Substitutions in a minibinder against UPF0122 protein SMC5_02090

The target is the bacterial UPF0122 protein SMC5_02090.

Target sequence: MQSKAKEKVYITPGHEKKIKRKEEIGELLEFYSGLLTKKELGVLELYIQPNYSGAEVARKLRISRQAVHDHIRRSLGRMRRCENKLQLIANYKKNVVMFRKIMSKLDQCCEQSHSGEGKQTLDELKTLFEKLINRNSHEL

Starting binder: MSEKKKQALRNARQFSLWIDHLSDEQAAKVLSAAEGEPVEAPPGQYRKLARENNRRFVRRVKATDPDSPEFERLLRRQRRAARAILE

Predicted structure:
């Protein structure tokens, strides 16, 4: 009789989809939670927790599993439609990519600089970009 | 400050960001939903009026008892305006 190989499964395809869905919901909540009722928000804030299944949300909130499913489906649909119209998440991600590219260029210039003034100027520019990124995130 | 007020103010910050990304036509729909009736304004002015409306909601949220029926009406009005974006 042949025993199974090591049974530690790190992430199955079904678990990967749940993690990605929860990450999507988390991003949508950062920009669009104002579209939701108090009940819908309560459901989603629990659902995005790493160890919460729909059944566990239902038990915690004392509602049916079908009610949890319906809240998630409708809330997610509304937030996705708003993102399709406003593109706030897409624009934020595009800005982050741009800032990372600029920071990478500044790091290259800093490593190539042999003068203390050049390095100080580049460090100041990096600091200003970091403040700009943090200000935009804070203002959200 | 109460958790209800904190959440309402977070929603108003999101709404302010949404308004900045609306067309003037979309802003007119949002403003009319917030007021409960059509609002007439010169072309190009609807985003400004929507921002002013949102500032007014912030002031009312701060001044209103969070356990009152008036507070619940403020939240419903804001949500109605927010959802008009989807139309």
């Amino acid at each position: 009789m042949q025993s199974k190989a090591k049974e530690k499964v790190y992430i199955t395809p079904g678990h990967e989809k749940k993690i990605k869905r929860k990450e999507e919901i988390g991003e949508l909540l950062e920009f669009y939670s104002g579209l939701l009722t108090k009940k819908e928000l309560g459901v989603l804030e629990l659902y995005i927790q790493p160890n919460y299944s729909g059944a566990e949300v239902a038990r915690k909130l004392r509602i049916s599993r079908q009610a949890v499913h319906d809240h998630i489906r409708r809330s997610l649909g509304r937030m996705r439609r708003c993102e399709n119209k406003l593109q706030l998440i897409a624009n934020y991600k595009k800005n982050v990519v741009m800032f990372r590219k600029i920071m990478s260029k500044l790091d290259q210039c800093c490593e190539q600089s042999h003068s203390g003034e050049g390095k100080q100027t580049l460090d100041e520019l990096k600091t200003l970009f970091e403040k700009l990124i943090n200000r935009n995130s804070h203002e959200l | 400050m109460s958790e209800k007020k904190k959440q309402a103010l977070r929603n108003a910050r999101q709404f302010s960001l949404w308004i900045d990304h609306l067309s003037d036509e979309q802003a007119a729909k949002v403003l009319s939903a917030a007021e409960g009736e059509p609002v007439e304004a010169p072309p190009g002015q609807y985003r400004k009026l929507a921002r002013e409306n949102n500032r007014r909601f912030v002031r009312r949220v701060k001044a209103t008892d969070p356990d009152s029926p008036e507070f619940e009406r403020l939240l419903r009005r804001q949500r109605r305006a927010a959802r008009a974006i989807l139309e």

Every structure and outcome below was predicted computationally, and no binding was measured.

1. R79Q+E87L was made on the starting design, the first template (the best design so far). Binder Arg79 lay against target Thr37, and Glu87 only grazed target Lys85. The mutant was predicted to be neutral, so the template stayed. Gln79 hydrogen-bonded to the backbone of target Leu35, while Leu87 remained as marginal as the glutamate. One modest contact had apparently been traded for another.

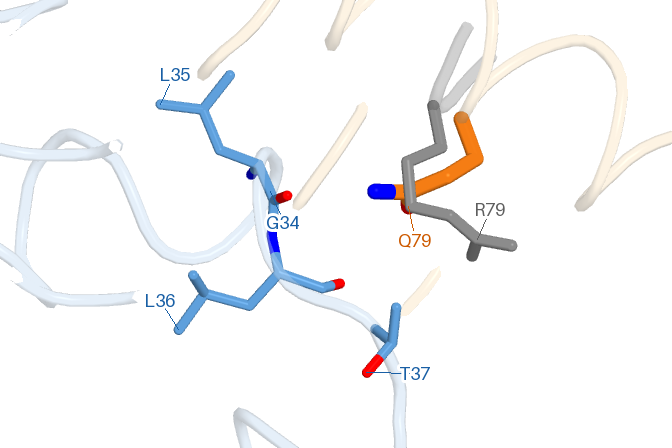
R79Q near target Gly34, Leu35, Leu36 and Thr37, with the old side chain in gray, the new one in orange and the target's residues in blue. The close-ups each come from a single predicted structure, whose polar contacts are dashed; only those that persist from model to model count as bonds in the text.

2. R79K+R83K+I85S changed the binder's last helix. Arg79 touched target Thr37 and Ile85 touched target Leu86. Arg83 hydrogen-bonded to the target's Leu35 backbone, formed a salt bridge with Glu40 and lay against the like-charged Arg78. This mutant ranked far worse, and the model could not place it with confidence. Lysine keeps arginine's charge but offers fewer hydrogen-bond donors, and serine gives up a nonpolar contact. Either could have mattered.

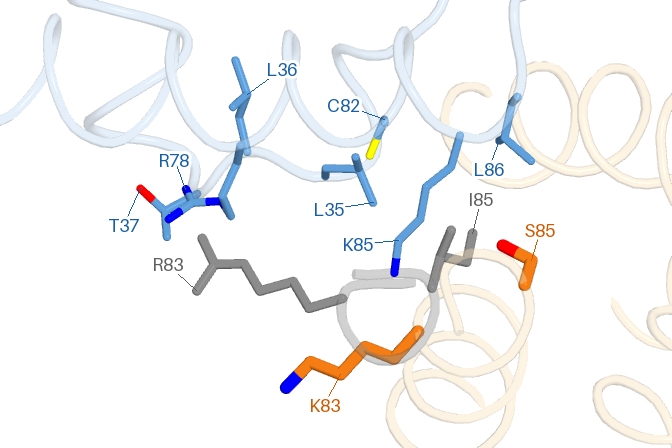
R83K and I85S, with target Leu35, Thr37, Arg78 and Leu86 among the residues drawn.

3. R10K+H21A+I85V altered Arg10, which brushed target Ser33, along with His21 and Ile85, which rested on target Leu88 and Leu86, respectively. The mutant ranked better and became the template. Lys10 still only brushed Ser33, Ala21 met target Leu86, and Val85 formed a backbone hydrogen bond with target Lys85. Binder Leu17 lost contact with target Leu88 and Leu140. Smaller nonpolar side chains may have let the binder settle around target Leu86, but no single substitution can be credited.

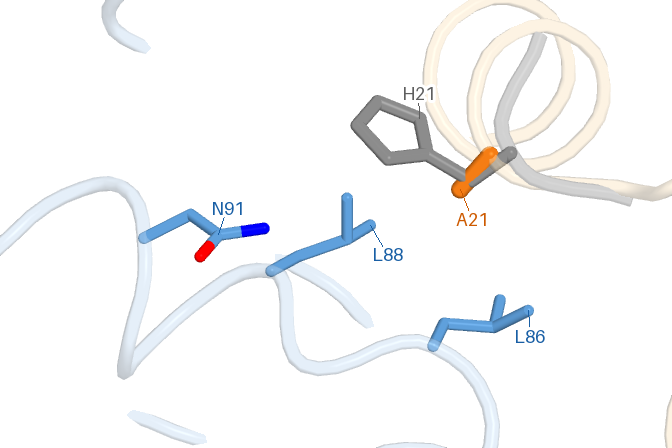
H21A beside target Leu86, Leu88 and Asn91.

4. Q14W+Q26W+L86D replaced residues on three binder helices. Gln14 hydrogen-bonded to the target backbone at Leu29, Glu30, Ser33 and Gly34, bonded to the Ser33 side chain, and lay against Phe31 and Tyr32. Gln26 touched target Lys85, and binder Leu86 nestled against target Arg78, Arg81 and Cys82. Predicted affinity was far lower, with no reliable binding arrangement. Tryptophan probably could not reproduce the glutamine's hydrogen bonds. Aspartate might seem suited to the nearby arginines, but it lacks leucine's nonpolar surface.

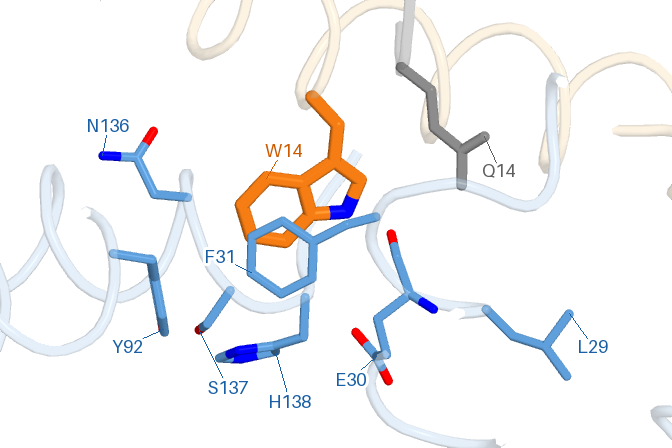
Q14W, with target Leu29, Glu30, Phe31 and His138 among its neighbors.

5. L17Y+W18N changed neighbors in the binder's first helix. Leu17 leaned on target Phe31. Trp18 hydrogen-bonded to the Phe31 backbone and covered target Tyr32, Gly34, Leu35 and Leu86. The mutant was far inferior by the score. Tyr17 reached target Arg135 and Asn136, hydrogen-bonding to their backbone, and Asn18 touched target Leu86 and Leu88. Binder Gln14 lost Tyr32, and Val85 lost its backbone bond. New contacts elsewhere did not compensate, perhaps because a hydrophobic patch now faced more polar side chains.

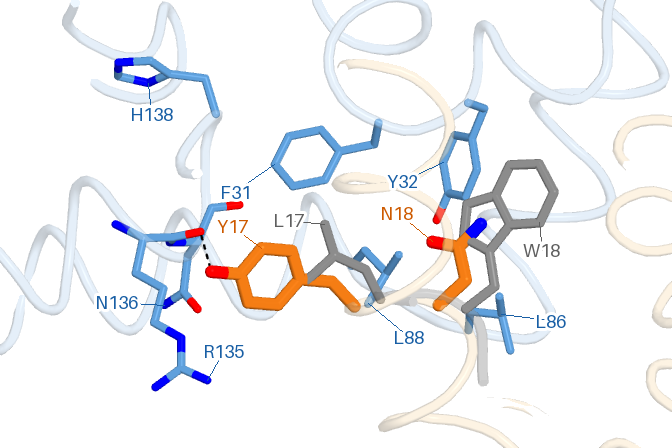
W18N and L17Y near target Phe31, Tyr32, Leu86, Leu88, Arg135 and Asn136.

6. Q26L+V85A+L86Q involved Gln26, which touched target Lys85, and Val85, whose backbone bonded to the same lysine. Binder Leu86 sat against target Arg78, Arg81 and Cys82. The set was predicted to be strongly deleterious, and the complex was too uncertain to read contacts from. Alanine retains the backbone groups of valine, so suspicion fell more on the polar replacement for Leu86, although it was not tested alone.

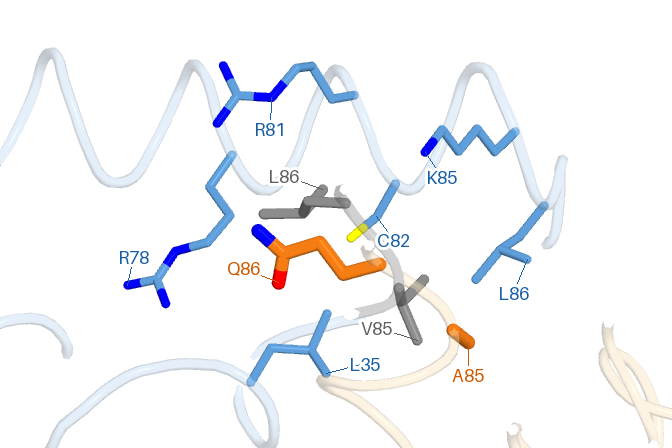
L86Q and V85A near target Arg78, Arg81, Cys82, Lys85 and Leu86.

7. Q14G+A82E+L86K replaced Gln14, hydrogen-bonded to the target stretch from Leu29 to Gly34, and Ala82, which skimmed target Gly34 and Leu35. It also replaced binder Leu86 beside target Arg78, Arg81 and Cys82. The mutant ranked far lower and had no dependable placement. There were several plausible causes: glycine has no side chain and weakens helices, glutamate brought charge toward a leucine, and lysine could be repelled by the arginines.

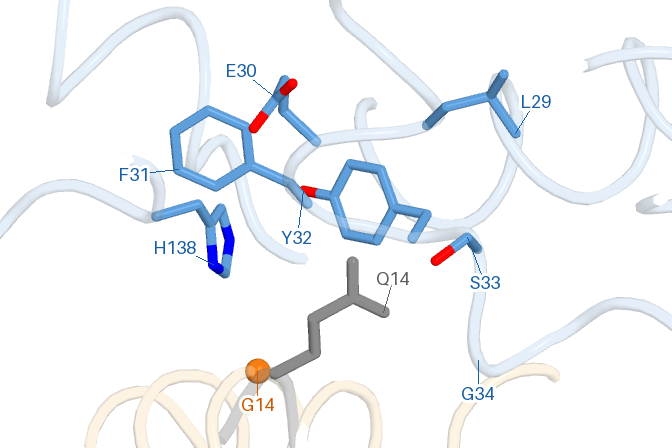
Q14G, laid onto the earlier design's pose, beside target Leu29 through Gly34 and His138.

8. Q14L+L17D+Q26L took out Gln14 with its hydrogen-bond network, Leu17 next to target Phe31, and Gln26 next to target Lys85. Predicted affinity fell sharply. Leu14 touched Phe31 but made no hydrogen bonds, Asp17 only grazed target Leu88 and Arg135, and Leu26 had no consistent partner. Binder Val85 gained contact with target Leu86. The polarity at 14 and 17 was probably the wrong way round, with a hydrocarbon facing backbone groups and a charge near an aromatic ring.

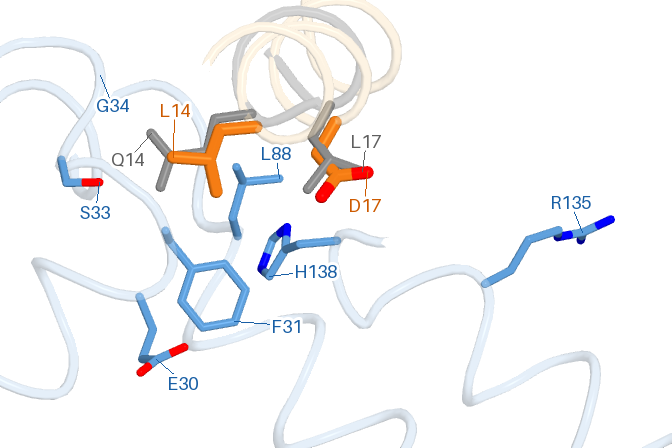
Q14L and L17D near target Glu30, Phe31, Ser33, Gly34, Leu88 and Arg135.

9. W18Y+A82K+L86H changed Trp18, which spanned target Phe31, Tyr32, Gly34, Leu35 and Leu86, and Ala82, at the edge of Gly34 and Leu35. Binder Leu86 again gave up its place by target Arg78, Arg81 and Cys82. The mutant ranked much worse, and the model settled on no trustworthy complex. All three replacements brought more polar groups toward largely nonpolar contacts, a possible explanation that does not single out any one.

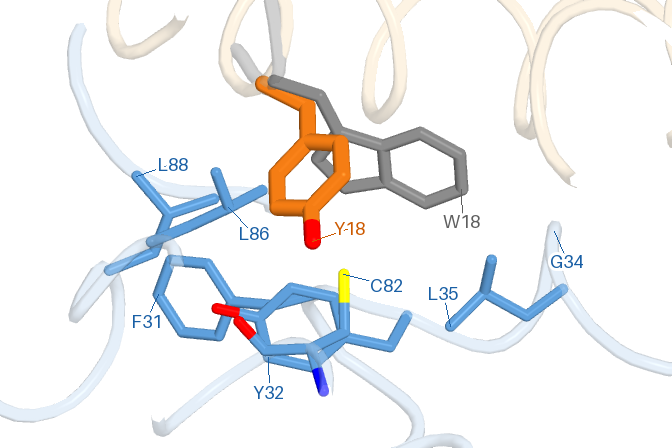
W18Y, laid onto the earlier design's pose, near target Phe31, Tyr32, Gly34, Leu35 and Leu86.

10. L17Q+V85Y replaced Leu17, against target Phe31, and Val85, backbone-bonded to target Lys85. By the score, this pair was greatly inferior. Gln17 made only glancing contact with target Phe31 and Leu88, while Tyr85 lay on target Lys85 and Leu86 without the backbone bond. Binder Leu86 lost target Arg81, although Arg83 picked up contacts with Leu35 and Glu40. Lost hydrophobicity at 17, or a bulky ring shifting the helix end, could account for the drop.

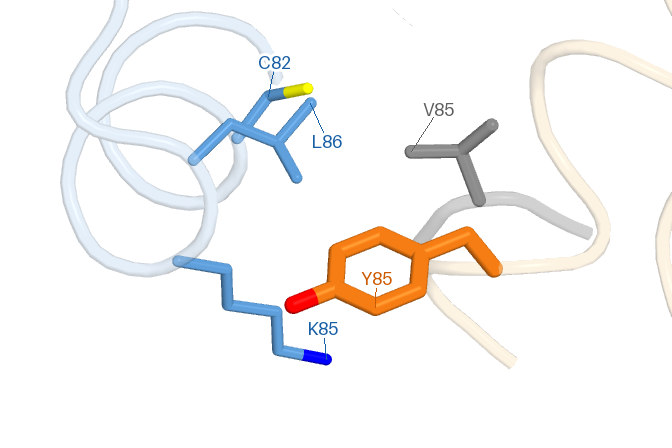
V85Y beside target Cys82, Lys85 and Leu86.

11. W18Y+L86P exchanged Trp18, on the target patch around Tyr32 and Leu35, and binder Leu86, on target Arg78, Arg81 and Cys82. It was predicted to be highly deleterious, leaving the binder's position unresolved. Proline lacks leucine's reach and can distort a helix. Because tyrosine at 18 again came with the loss of Leu86, its own effect remained unknown.

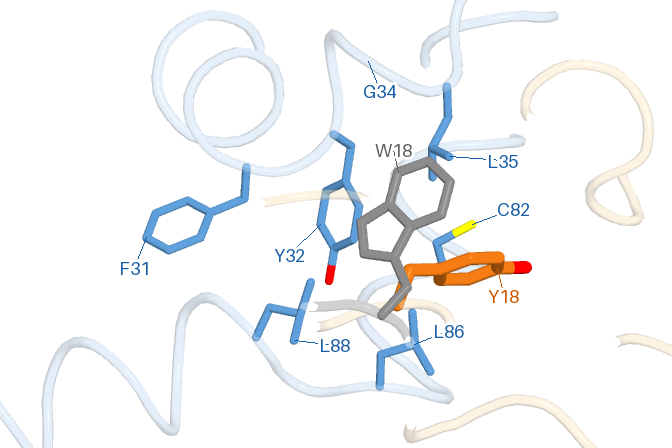
W18Y among target Phe31, Tyr32, Gly34, Leu35, Cys82, Leu86 and Leu88.

12. K10Q+N11Y+L17S ran along the first helix, where Lys10 brushed target Ser33, Asn11 rested on Gly34 and Leu17 on Phe31. The mutant ranked far below the template. Gln10 hardly reached target Glu30, Tyr11 lay over Ser33 and Gly34, and Ser17 left Phe31 for faint contacts with target Leu88 and His138. Another polar replacement for Leu17 had accompanied a large drop, suggesting a need for hydrophobic bulk there, though the other substitutions may have contributed.

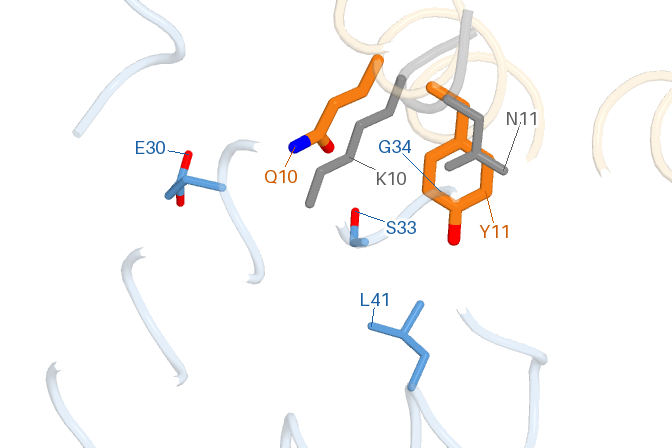
N11Y and K10Q near target Glu30, Ser33, Gly34 and Leu41.

13. W18M+A82M replaced Trp18, with its bond to the target's Phe31 backbone and its contacts with Tyr32, Gly34, Leu35 and Leu86, and Ala82, which scarcely reached Gly34 and Leu35. Predicted affinity was higher, and the mutant became the template. Met18 kept only target Leu86, while Met82 made firm contact with Gly34. Binder Gln7 gained a hydrogen bond to target Ser33 and contact with Leu41, and Lys4 came near the like-charged target Lys38. The tryptophan was evidently dispensable in this pairing. Two flexible nonpolar chains may have shared its space more comfortably, but the contacts do not fully explain the gain.

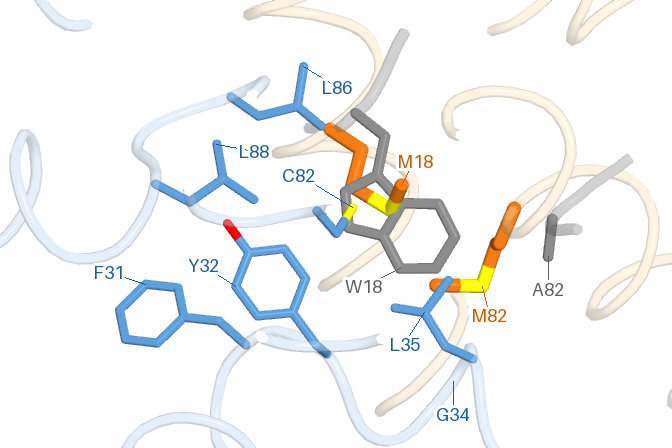
W18M and A82M near target Phe31, Tyr32, Gly34, Leu35 and Leu86.

14. S16E+P38E+R56K changed binder residues in the first helix, a loop and the third helix, none in persistent contact with the target. The mutant ranked about level, and the template was kept. The new side chains also stayed clear of the target. Binder Arg13 gained target Glu139, Leu17 traded target Phe31 for Leu140, and Leu22 lost target Leu86. These shifts apparently balanced out, so Leu17 may be able to use more than one hydrophobic partner.

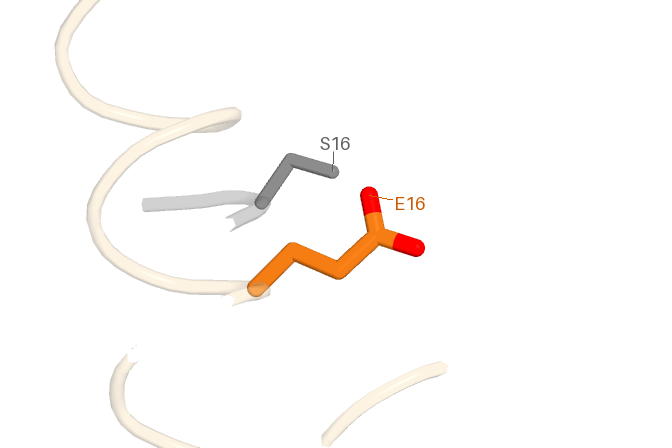
S16E, with no target residue close enough to be drawn.

15. V30S+E37R altered binder Val30 in the second helix and Glu37 in a loop, both away from the interface. It was predicted to be neutral and was not carried forward. Neither new residue engaged the target. Binder Leu86 gained a backbone hydrogen bond to target Lys85, while Lys10 lost the salt bridge to target Glu30 that it had in this template, suggesting that the bridge was not essential.

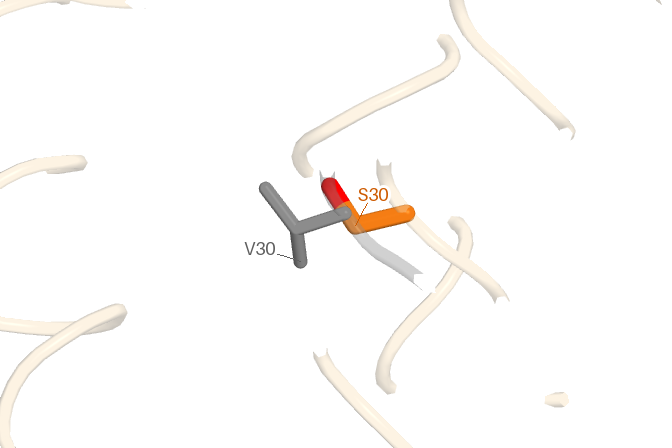
V30S, with no target residue near enough to show.

16. D20N+P69E+Q78M replaced binder Asp20, which grazed target His138, and Pro69 and Gln78, which had no lasting target contacts. Predicted affinity was essentially unchanged, and the template stood. Asn20 merely brushed target Ser137 and the other two stayed out of contact, which probably explains the lack of effect.

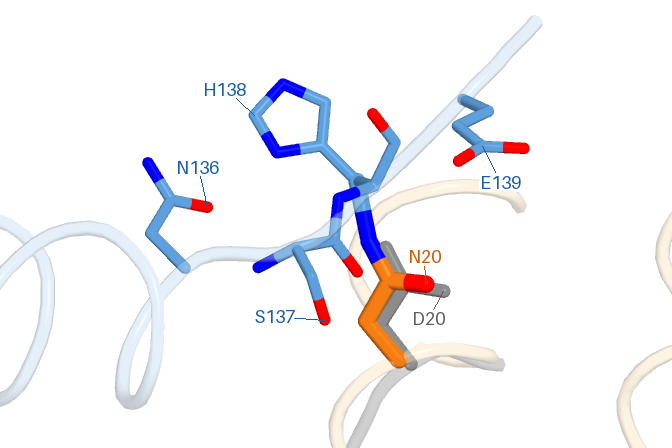
D20N near target Asn136, Ser137, His138 and Glu139.

The best design overall was mutant 13, carrying R10K+W18M+H21A+A82M+I85V. It ranked far better than the start, and its interface was predicted with confidence.

Final binder: MSEKKKQALKNARQFSLMIDALSDEQAAKVLSAAEGEPVEAPPGQYRKLARENNRRFVRRVKATDPDSPEFERLLRRQRRAMRAVLE

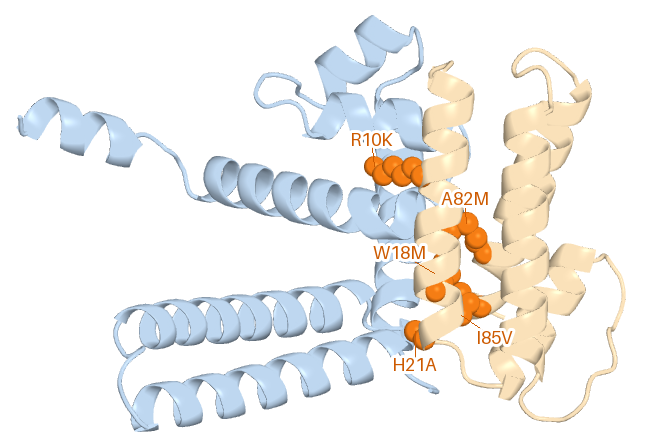
The whole final complex, with the target in pale blue, the binder in pale orange and the side chains that differ from the start as orange spheres.

The predictions favor a binder that holds this target with its first and last helices. They favor glutamine at binder position 14, to hydrogen-bond with the target backbone from Leu29 to Gly34, and leucine at 17, near target Phe31. They also favor leucine at binder position 86, against target Arg78, Arg81 and Cys82. Arg83 is worth keeping for its bonds to target Leu35 and Glu40. Small or flexible nonpolar side chains suit the remaining core: Met18, Ala21 and Val85 around target Leu86, and Met82 over target Gly34.

The things to avoid are losing the amide at 14, polar or charged residues at 17, and polar residues, charges or proline at 86. Mutants with asparagine or tyrosine at 18, a charge at 82, or serine, alanine or tyrosine at 85 also ranked far lower. All of these came in combinations, so the individual assignments are inferences. Position 79 tolerated glutamine, and substitutions away from the interface made little predicted difference.